The binder covered a patch where the end of one target helix ran into the loop behind it, next to a second loop and a neighboring strand edge. The target was the cellobiose-specific IIB component of the PTS system from Marinilactibacillus, part of a relay that passes phosphate to incoming sugar. The binder was a nanobody, numbered sequentially along the chain shown rather than by an antibody scheme. Structures and outcomes alike were model predictions, so experiments might show something different.

Target sequence: MSRKHILLICATGMSTNMLVSKMRKAAEKHKLEVNITAVSANDADARLISEEIDIILLGPQVRYMKSKFLKKVEEKQIEVHVIETKDYGMMNADKILLEVLNGTEKNTDE

Starting binder sequence: QVQLQESGGGLVQAGGSLRLSCAASGSKSRILYMGWYRQAPGKQREFVAISLTRLTNYAGSVKGRFTISRDNAKNTVYLQMNSLEPEDTAVYYCNVYVSNSEYWGQGTQVTVSA

Predicted structure:
């Protein structure tokens, strides 16, 4: 059984912890078996080595790092997405979680 | 204003199979998940299965016997139910999530006789 692991990479702070907590509650509410964890950008490399990650979600404050992480995981089955500034600021946890688990529009979902 | 149309319920012997369908219409936005819940008489509604593009989950009591699948072009979700047992007797409800809202079907009865 493969449990998806979403790693949120953000600047540090209380908002990151709150968003992770809300996303975990959304996962429980929607009956989704998913691990959701967070790490600061400075510690992300170590986390990617020590854990199996399926999806990287970048907070908007670190969106400039997207190309770095895309290169770092280019030979792995890891997706990299940036959380929209509006969704992060409003802590739209249900939307963030469900959209990333469903992919972008017009991708190959079945 | 999403409308759900369920079908496929009925009476079946233990050990048998049924396939439920639920077609969603009226949505202007992408449906984010589709799923199934069930409610036996005198019991609380319980989770059965959920389908997203990158994730499928089942209640432990139905793993290995039930399979959820989805046709996104038709906005239709299916529940293939195999090796049915009398304990699976319930009203089965389709459930979809669109634009921060949950929508529910009216339910279809599944009865499994011993």
């Amino acid at each position: 059984m493969s449990r998806k692991h979403i790693l949120l990479i953000c600047a540090t702070g209380m908002s990151t912890n709150m968003l992770v907590s809300k996303m975990r509650k959304a996962a429980e509410k929607h009956k989704l078996e998913v691990n959701i964890t967070a790490v600061s950008a400075n510690d992300a490399d170590a986390r990617l080595i020590s854990e199996e990650i399926d999806i990287i979600l970048l907070g908007p404050q670190v969106r400039y790092m997207k190309s770095k992480f895309l290169k770092k995981v280019e030979e792995k089955q890891i997706e990299v997405h940036v959380i929209e500034t509006k969704d992060y600021g409003m802590m739209n946890a249900d939307k963030i979680l469900l959209e990333v688990l469903n992919g972008t529009e017009k991708n190959t979902d079945e | 204003q999403v409308q759900l149309q369920e079908s496929g319920g009925g009476l079946v012997q233990a050990g048998g199979s049924l396939r439920l369908s639920c077609a969603a219409s009226g949505s202007k936005s992408r449906i984010l998940y589709m799923g199934w819940y069930r409610q036996a008489p005198g019991k609380q509604r319980e989770f059965v299965a959920i389908s997203l593009t990158r994730l499928t989950n089942y209640a432990g009591s139905v793993k290995g016997r039930f399979t959820i699948s989805r046709d996104n072009a038709k906005n239709t979700v299916y529940l293939q139910m195999n090796s049915l047992e009398p304990e699976d007797t319930a009203v089965y409800y389709c459930n979809v999530y669109v634009s921060n809202s949950e929508y529910w079907g009216q339910g279809t009865q599944v009865t499994v006789s011993a």

On the target, H30 and L98 to N102 were helical, E79 lay in a strand, and K31 to E33 and G103 to E105 were loops. The starting binder met them mostly through CDR1 (R30, L32, Y33) and CDR2 (I50 to N57), with Y97 from CDR3 against H30 and L98. This was the first baseline.

The first candidate carried L52I + N57Q, both in CDR2, and was a poorer predicted binder; the baseline stayed. Binder L52 had packed on target L98 and L101, and I52 reached L32, L101 and N102 instead. N57 had hydrogen-bonded to the backbone of K31 beside E33; Q57 kept that bond and added one to the backbone of E33. These contacts did not explain the drop.

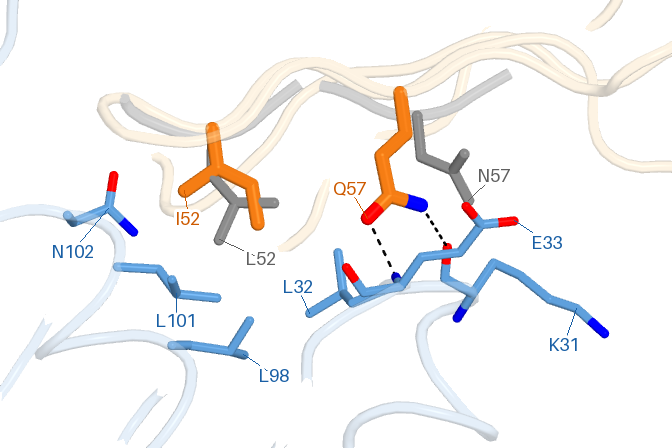
Close-up of L52I + N57Q near target K31, L32, E33, L98, L101 and N102, with old side chains gray, new ones orange and target residues blue. These views use one predicted model apiece and draw its polar contacts as dashes; the text goes by what most predictions agree on, which may be fewer bonds.

The next candidate combined R30Q in CDR1 with T53N in CDR2, and its predicted affinity was about level with the baseline, which was kept. R30 had hydrogen-bonded to the backbone of N102 and G103, whereas Q30 made only slight contact with N102. N53 preserved all of T53's links to N102. Both residues at 53 are small and polar, which probably helped the swap pass quietly.

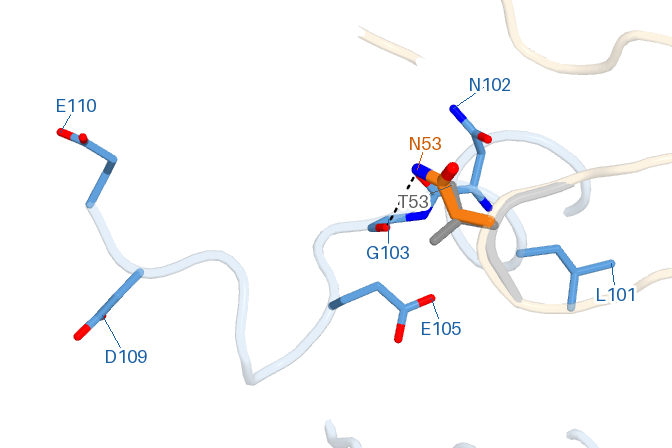
Close-up of T53N beside target L101, N102 and G103.

N57K + Y97L followed, and computed binding went down sharply, leaving the baseline in place. Binder N57 had sat by K31 and E33, and Y97 had packed on H30 and L98. With both replaced, the model gave no dependable placement, so the new contacts could not be read. Leucine lacks tyrosine's aromatic ring, a plausible loss against H30, but the two substitutions were not separated.

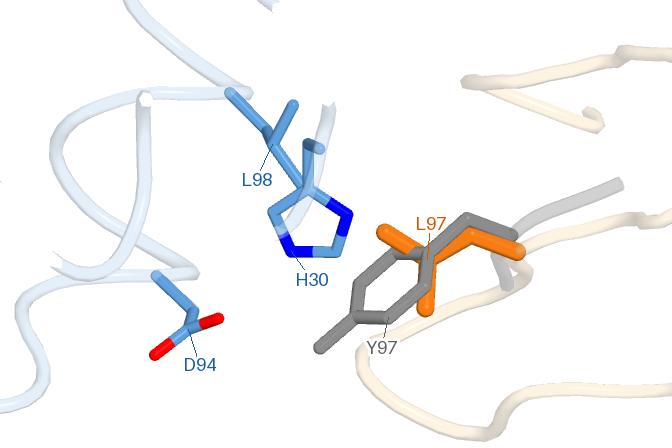
Close-up of Y97L near target H30, D94 and L98.

T53R + R54Q changed adjacent CDR2 residues, and the modelled interaction got weaker; neither was carried forward. R54 had formed a salt bridge with E79, while Q54 made a hydrogen bond to it. R53 now supplied a salt bridge to E79, so that charge pairing had moved rather than vanished. What disappeared was T53's side-chain hydrogen bonding to N102, which may have contributed to the decline.

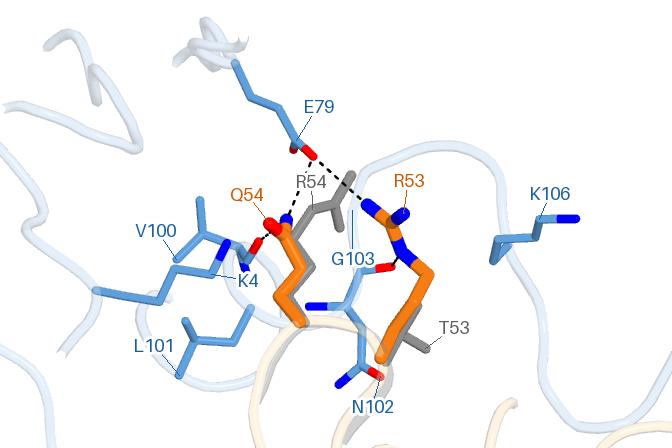
Close-up of T53R + R54Q near target E79, V100, L101, N102 and G103.

Another candidate held T53L in CDR2 and N100L in CDR3. It was a far poorer predicted binder, and the baseline remained. T53 had been hydrogen-bonded to N102 through both backbone and side chain; N100 had no steady target contact. The model did not settle on a trustworthy position for the pair. A leucine side chain cannot hydrogen-bond, so L53 probably gave up part of the N102 link, though N100L was not tested alone.

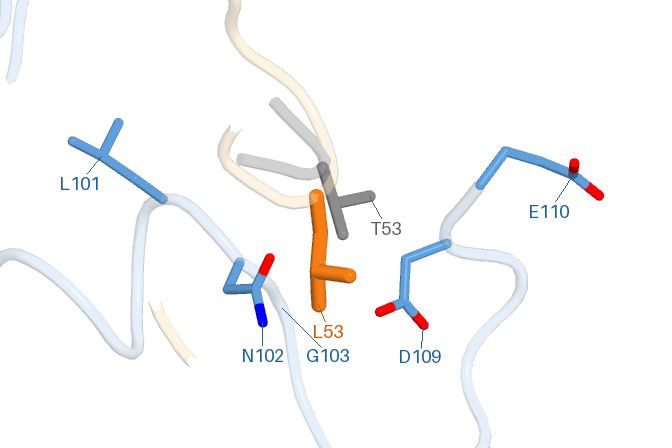
T53L laid onto the earlier design's pose, near target L101, N102 and G103.

L32G + N57D joined a CDR1 substitution to a CDR2 one, and predicted affinity was much lower; the baseline was unchanged. L32 had packed on L98, and N57 had bonded to the backbone of K31 beside E33. No reliable arrangement emerged for the new pair. Glycine has no side chain with which to cover L98, a likely part of the cost, but the share owed to D57 was unknown.

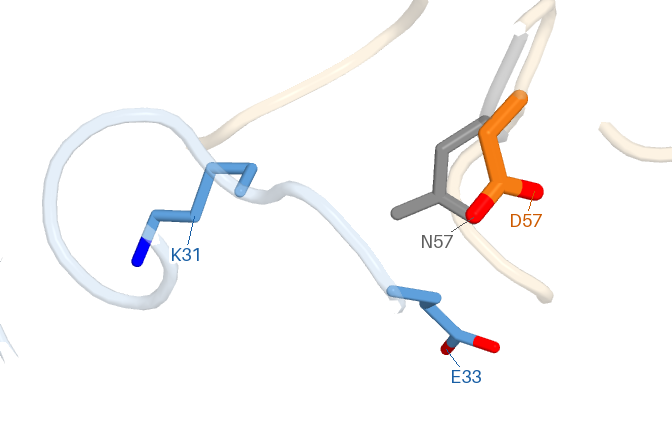
Close-up of N57D near target K31 and E33.

Y33H + Y97H exchanged two tyrosines for histidines, and the candidate was predicted to bind far worse than the baseline, which stood. Both tyrosines had packed on H30 and L98, and Y33 had also hydrogen-bonded to H30. The modelled interface was too uncertain to show what replaced them. Histidine is smaller and more polar than tyrosine, so H97 may have covered L98 less well.

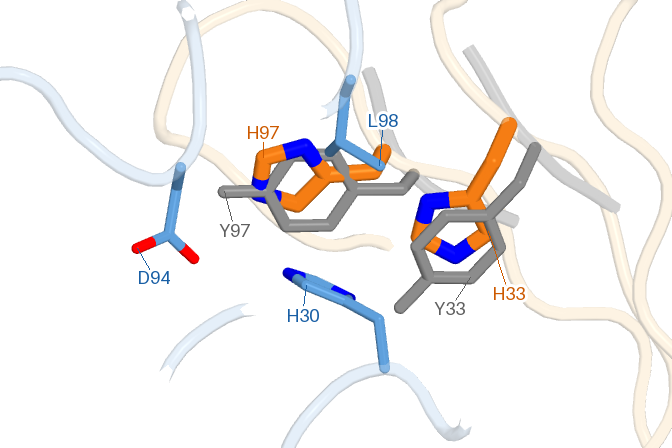
Close-up of Y33H + Y97H around target H30, D94 and L98.

Next came I50Y + T53H, both in CDR2. Computed binding fell by a large margin, and the baseline held. I50 had packed on L32, and T53 had been tied to N102 by hydrogen bonds. The prediction offered no clear view of either new residue at the surface. Tyrosine is much bulkier than isoleucine and may have crowded the spot near L32, but H53 could equally have been responsible.

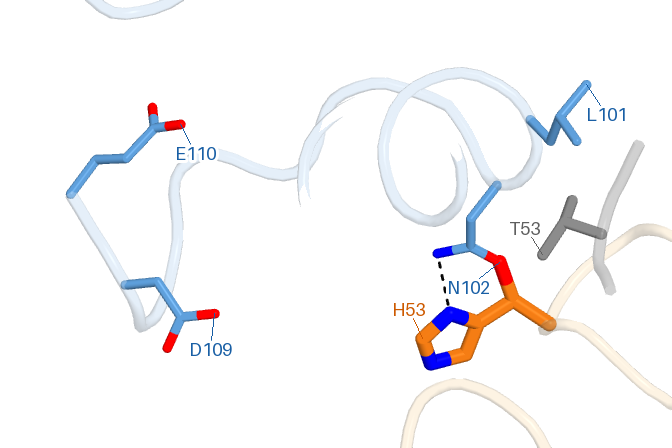
Close-up of T53H near target L101 and N102.

R54Y + L55K altered the middle of CDR2, and the modelled interaction became much weaker, so the baseline was retained. R54 had paired with E79 and bonded with the backbone of V100 and L101; L55 had packed on L32 and L101. The new pair could not be placed with confidence. Putting a charged lysine where leucine had met two greasy residues was probably unfavorable.

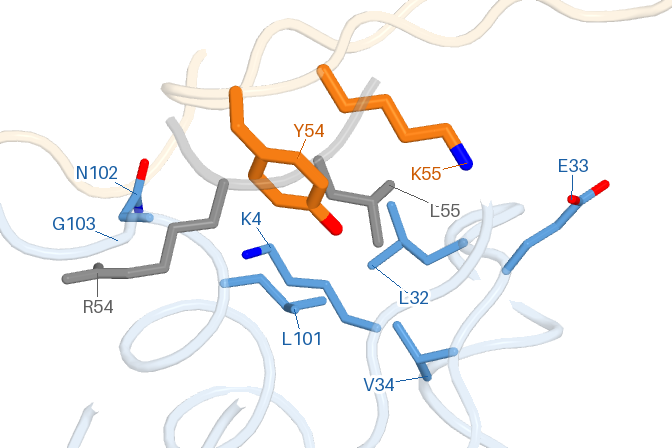
Close-up of R54Y + L55K near target K4, L32, E33, L101 and N102.

The candidate with Y33K + L55I was predicted to bind about as well as the baseline, which was not replaced. K33 still hydrogen-bonded to H30 and packed on H30 and L98. I55 kept its contact with L101 but no longer packed on L32, while the unchanged L52 now did. Isoleucine is about as large and greasy as leucine, which may be why the exchange was tolerated.

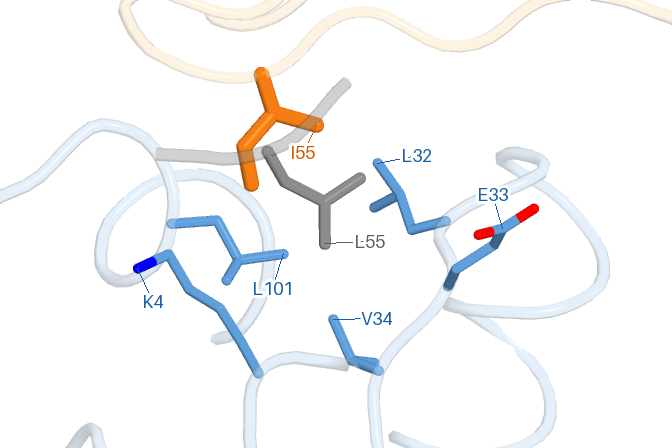
Close-up of L55I near target K4, L32 and L101.

T53N + R54M again touched the neighboring CDR2 pair, and this candidate was a better predicted binder, so N53 and M54 entered the baseline. N53 kept T53's backbone bond to N102 and its side-chain bond to N102's backbone. M54 lost R54's salt bridge with E79 but packed on I55 and L101 and kept the backbone pairing with L101. Uncharged, greasy methionine probably suited those target residues, though its effect was not isolated from N53's.

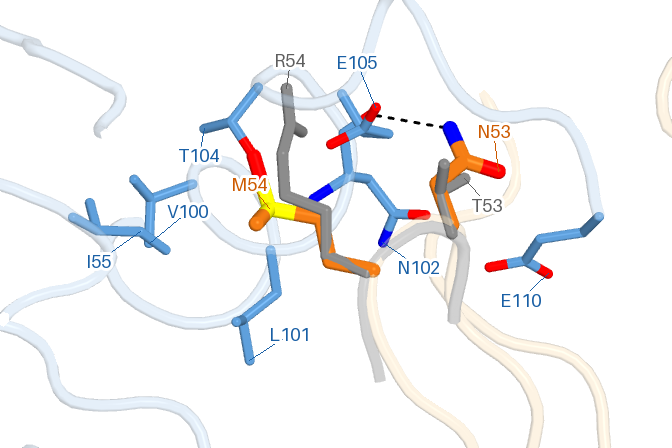
Close-up of T53N + R54M near target I55, V100, L101 and N102.

With that baseline, R30K + Y97R was tried, and predicted affinity was lower; both substitutions were dropped. R30 had bonded to the backbone of N102, but K30 only grazed N102 and G103. R97 gained a salt bridge with D94 and still packed on L98, yet lost Y97's packing on H30, and Y33 lost its hydrogen bond to H30. Trading an aromatic ring for a charged chain may have cost more than the salt bridge returned.

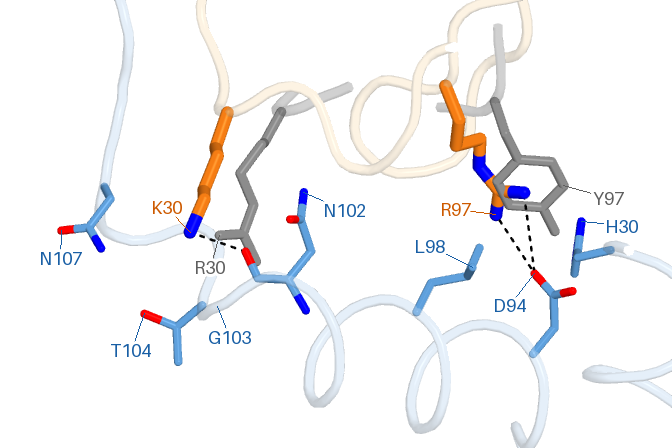
Close-up of R30K + Y97R near target H30, D94, L98, N102 and G103.

M54L + S101R followed, in CDR2 and CDR3, and computed binding went up; L54 and R101 joined the baseline. L54 kept the backbone pairing with L101 and packed on L101, N102 and G103, where M54 had packed on I55 and L101. Leucine, like methionine, is greasy and uncharged, which probably suited L101. Position 101 had no steady target contact before or after, so the contacts assigned R101 no role, but neither did they rule one out.

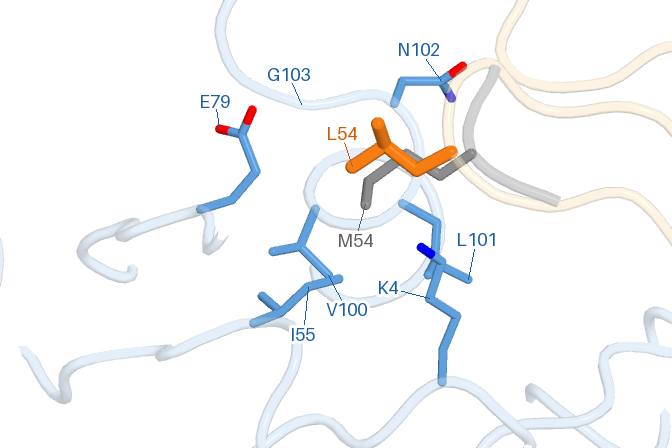
Close-up of M54L near target I55, L101, N102 and G103.

The next candidate, R30E + Y97W, was predicted to bind far worse, and the baseline stayed. W97 still packed on H30 and L98 and also reached D94. E30 hydrogen-bonded to N102, but R30's bonds to the backbone of N102 and G103 were gone, and the new negative charge sat close to the target's E105. That like-charge repulsion was a likely penalty, although W97 may have added to it.

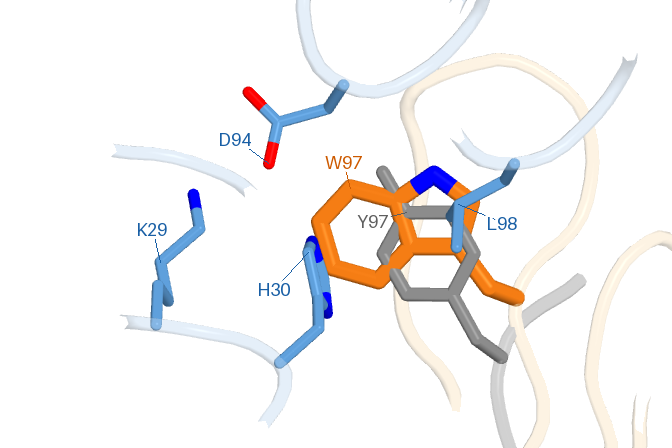
Close-up of Y97W near target H30, D94 and L98.

L54R + Y97E put charged residues at two contact positions, and the result was a much poorer predicted binder; the baseline was kept. L54 had packed on L101, N102 and G103, and Y97 on H30 and L98. The model could not fix the altered interface with any certainty. E97 would have brought a negative charge toward D94, a plausible source of repulsion, but R54 was changed at the same time.

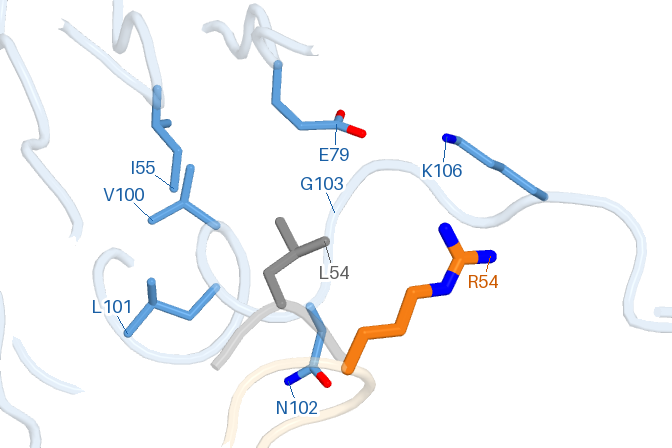
L54R laid onto the earlier design's pose, near target E79, V100, L101, N102 and G103.

Y33R + I50N then replaced two residues near H30 and L32. The candidate was predicted to bind better, and R33 and N50 were carried forward. R33 kept the hydrogen bond to H30 but lost Y33's packing on H30 and L98. N50 gave up I50's contact with L32 and hydrogen-bonded to the backbone of H30. Elsewhere, K63 formed a salt bridge with E33, an opposite-charge pairing that may have helped. The separate contributions of R33 and N50 remained unknown.

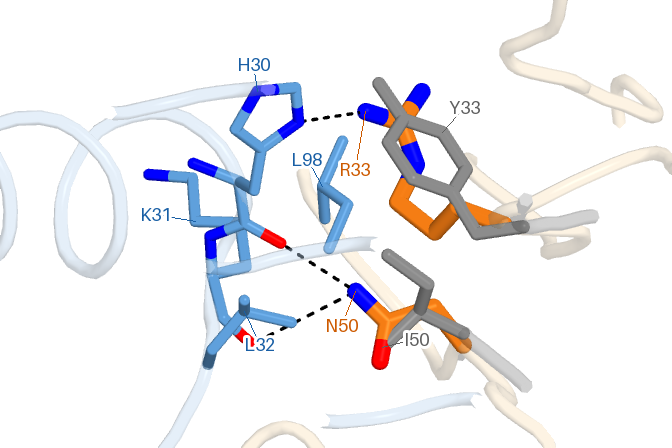
Close-up of Y33R + I50N near target H30, K31, L32 and L98.

R30Q + Y58F was tested on this baseline and came out about even in predicted affinity, so neither substitution was adopted. R30 had bonded to the backbone of N102 and G103 and packed on E105; Q30 instead hydrogen-bonded to T104. Position 58 had only marginal contact with E33, as tyrosine or as phenylalanine. The new polar contact at T104 may have offset the lost ones.

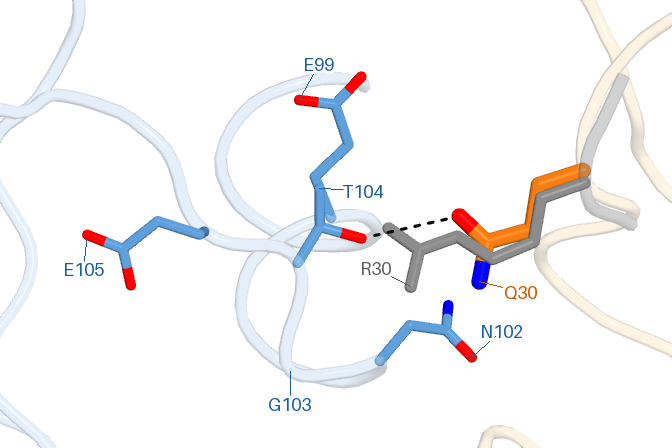
Close-up of R30Q near target N102, G103, T104 and E105.

L54Y + Y97N changed one CDR2 and one CDR3 residue, and the modelled interaction weakened greatly; the baseline was unchanged. L54 had paired with L101 through its backbone and packed on L101 and N102, while Y97 had covered H30 and L98. No firm binding arrangement was predicted for the new pair. Tyrosine is bulkier than leucine and may have fitted poorly at 54, though N97 was an equally possible cause.

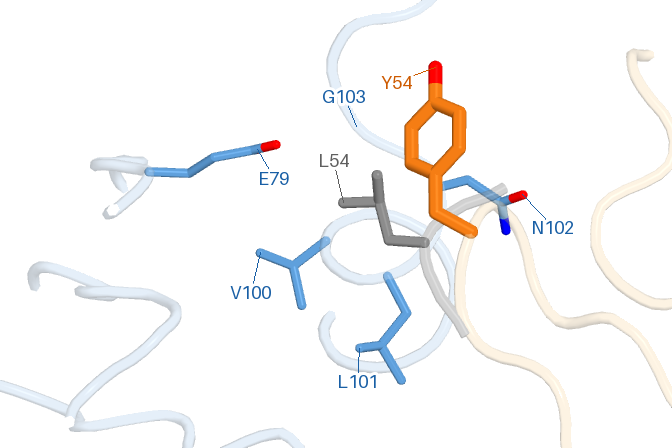
L54Y laid onto the earlier design's pose, near target E79, V100, L101, N102 and G103.

The overall best was therefore the baseline set by Y33R + I50N. It differed from the start by Y33R, I50N, T53N, R54L and S101R, and was a far better predicted binder than the starting design.

Final binder sequence: QVQLQESGGGLVQAGGSLRLSCAASGSKSRILRMGWYRQAPGKQREFVANSLNLLTNYAGSVKGRFTISRDNAKNTVYLQMNSLEPEDTAVYYCNVYVSNREYWGQGTQVTVSA

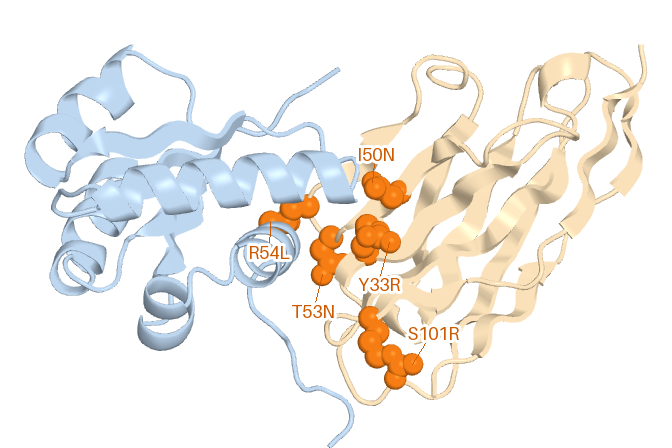
The whole final complex, with the target pale blue, the binder pale orange and the side chains that differ from the start shown as orange spheres.

For this target, the predictions favored a CDR2 that was greasy where it met L101 and polar where it met N102. At position 54, the improved candidates carried methionine and then leucine, while those with glutamine, tyrosine or a return to arginine did worse, always alongside another change. Position 55 appeared to want a greasy side chain: isoleucine held level, and lysine appeared in a much weaker candidate. At 53, a small polar residue that could bond to N102 was favored; arginine, leucine and histidine all came with losses.

Around H30, Y97 was the residue to keep. Every replacement, whether greasy, aromatic, charged or polar, came with a loss, though never alone. Position 33 was more flexible: lysine held level and arginine was part of a gain, both keeping the bond to H30. Asparagine at 50 was favored together with R33, while bulky tyrosine there accompanied a large loss.

At the edges, R30 could give way to neutral glutamine without a clear change, but a negative charge near E105 was best avoided. The predictions also favored keeping L32 and L52 against L98, and N57 near L32 and E33, with the caution that their replacements were only tested in pairs.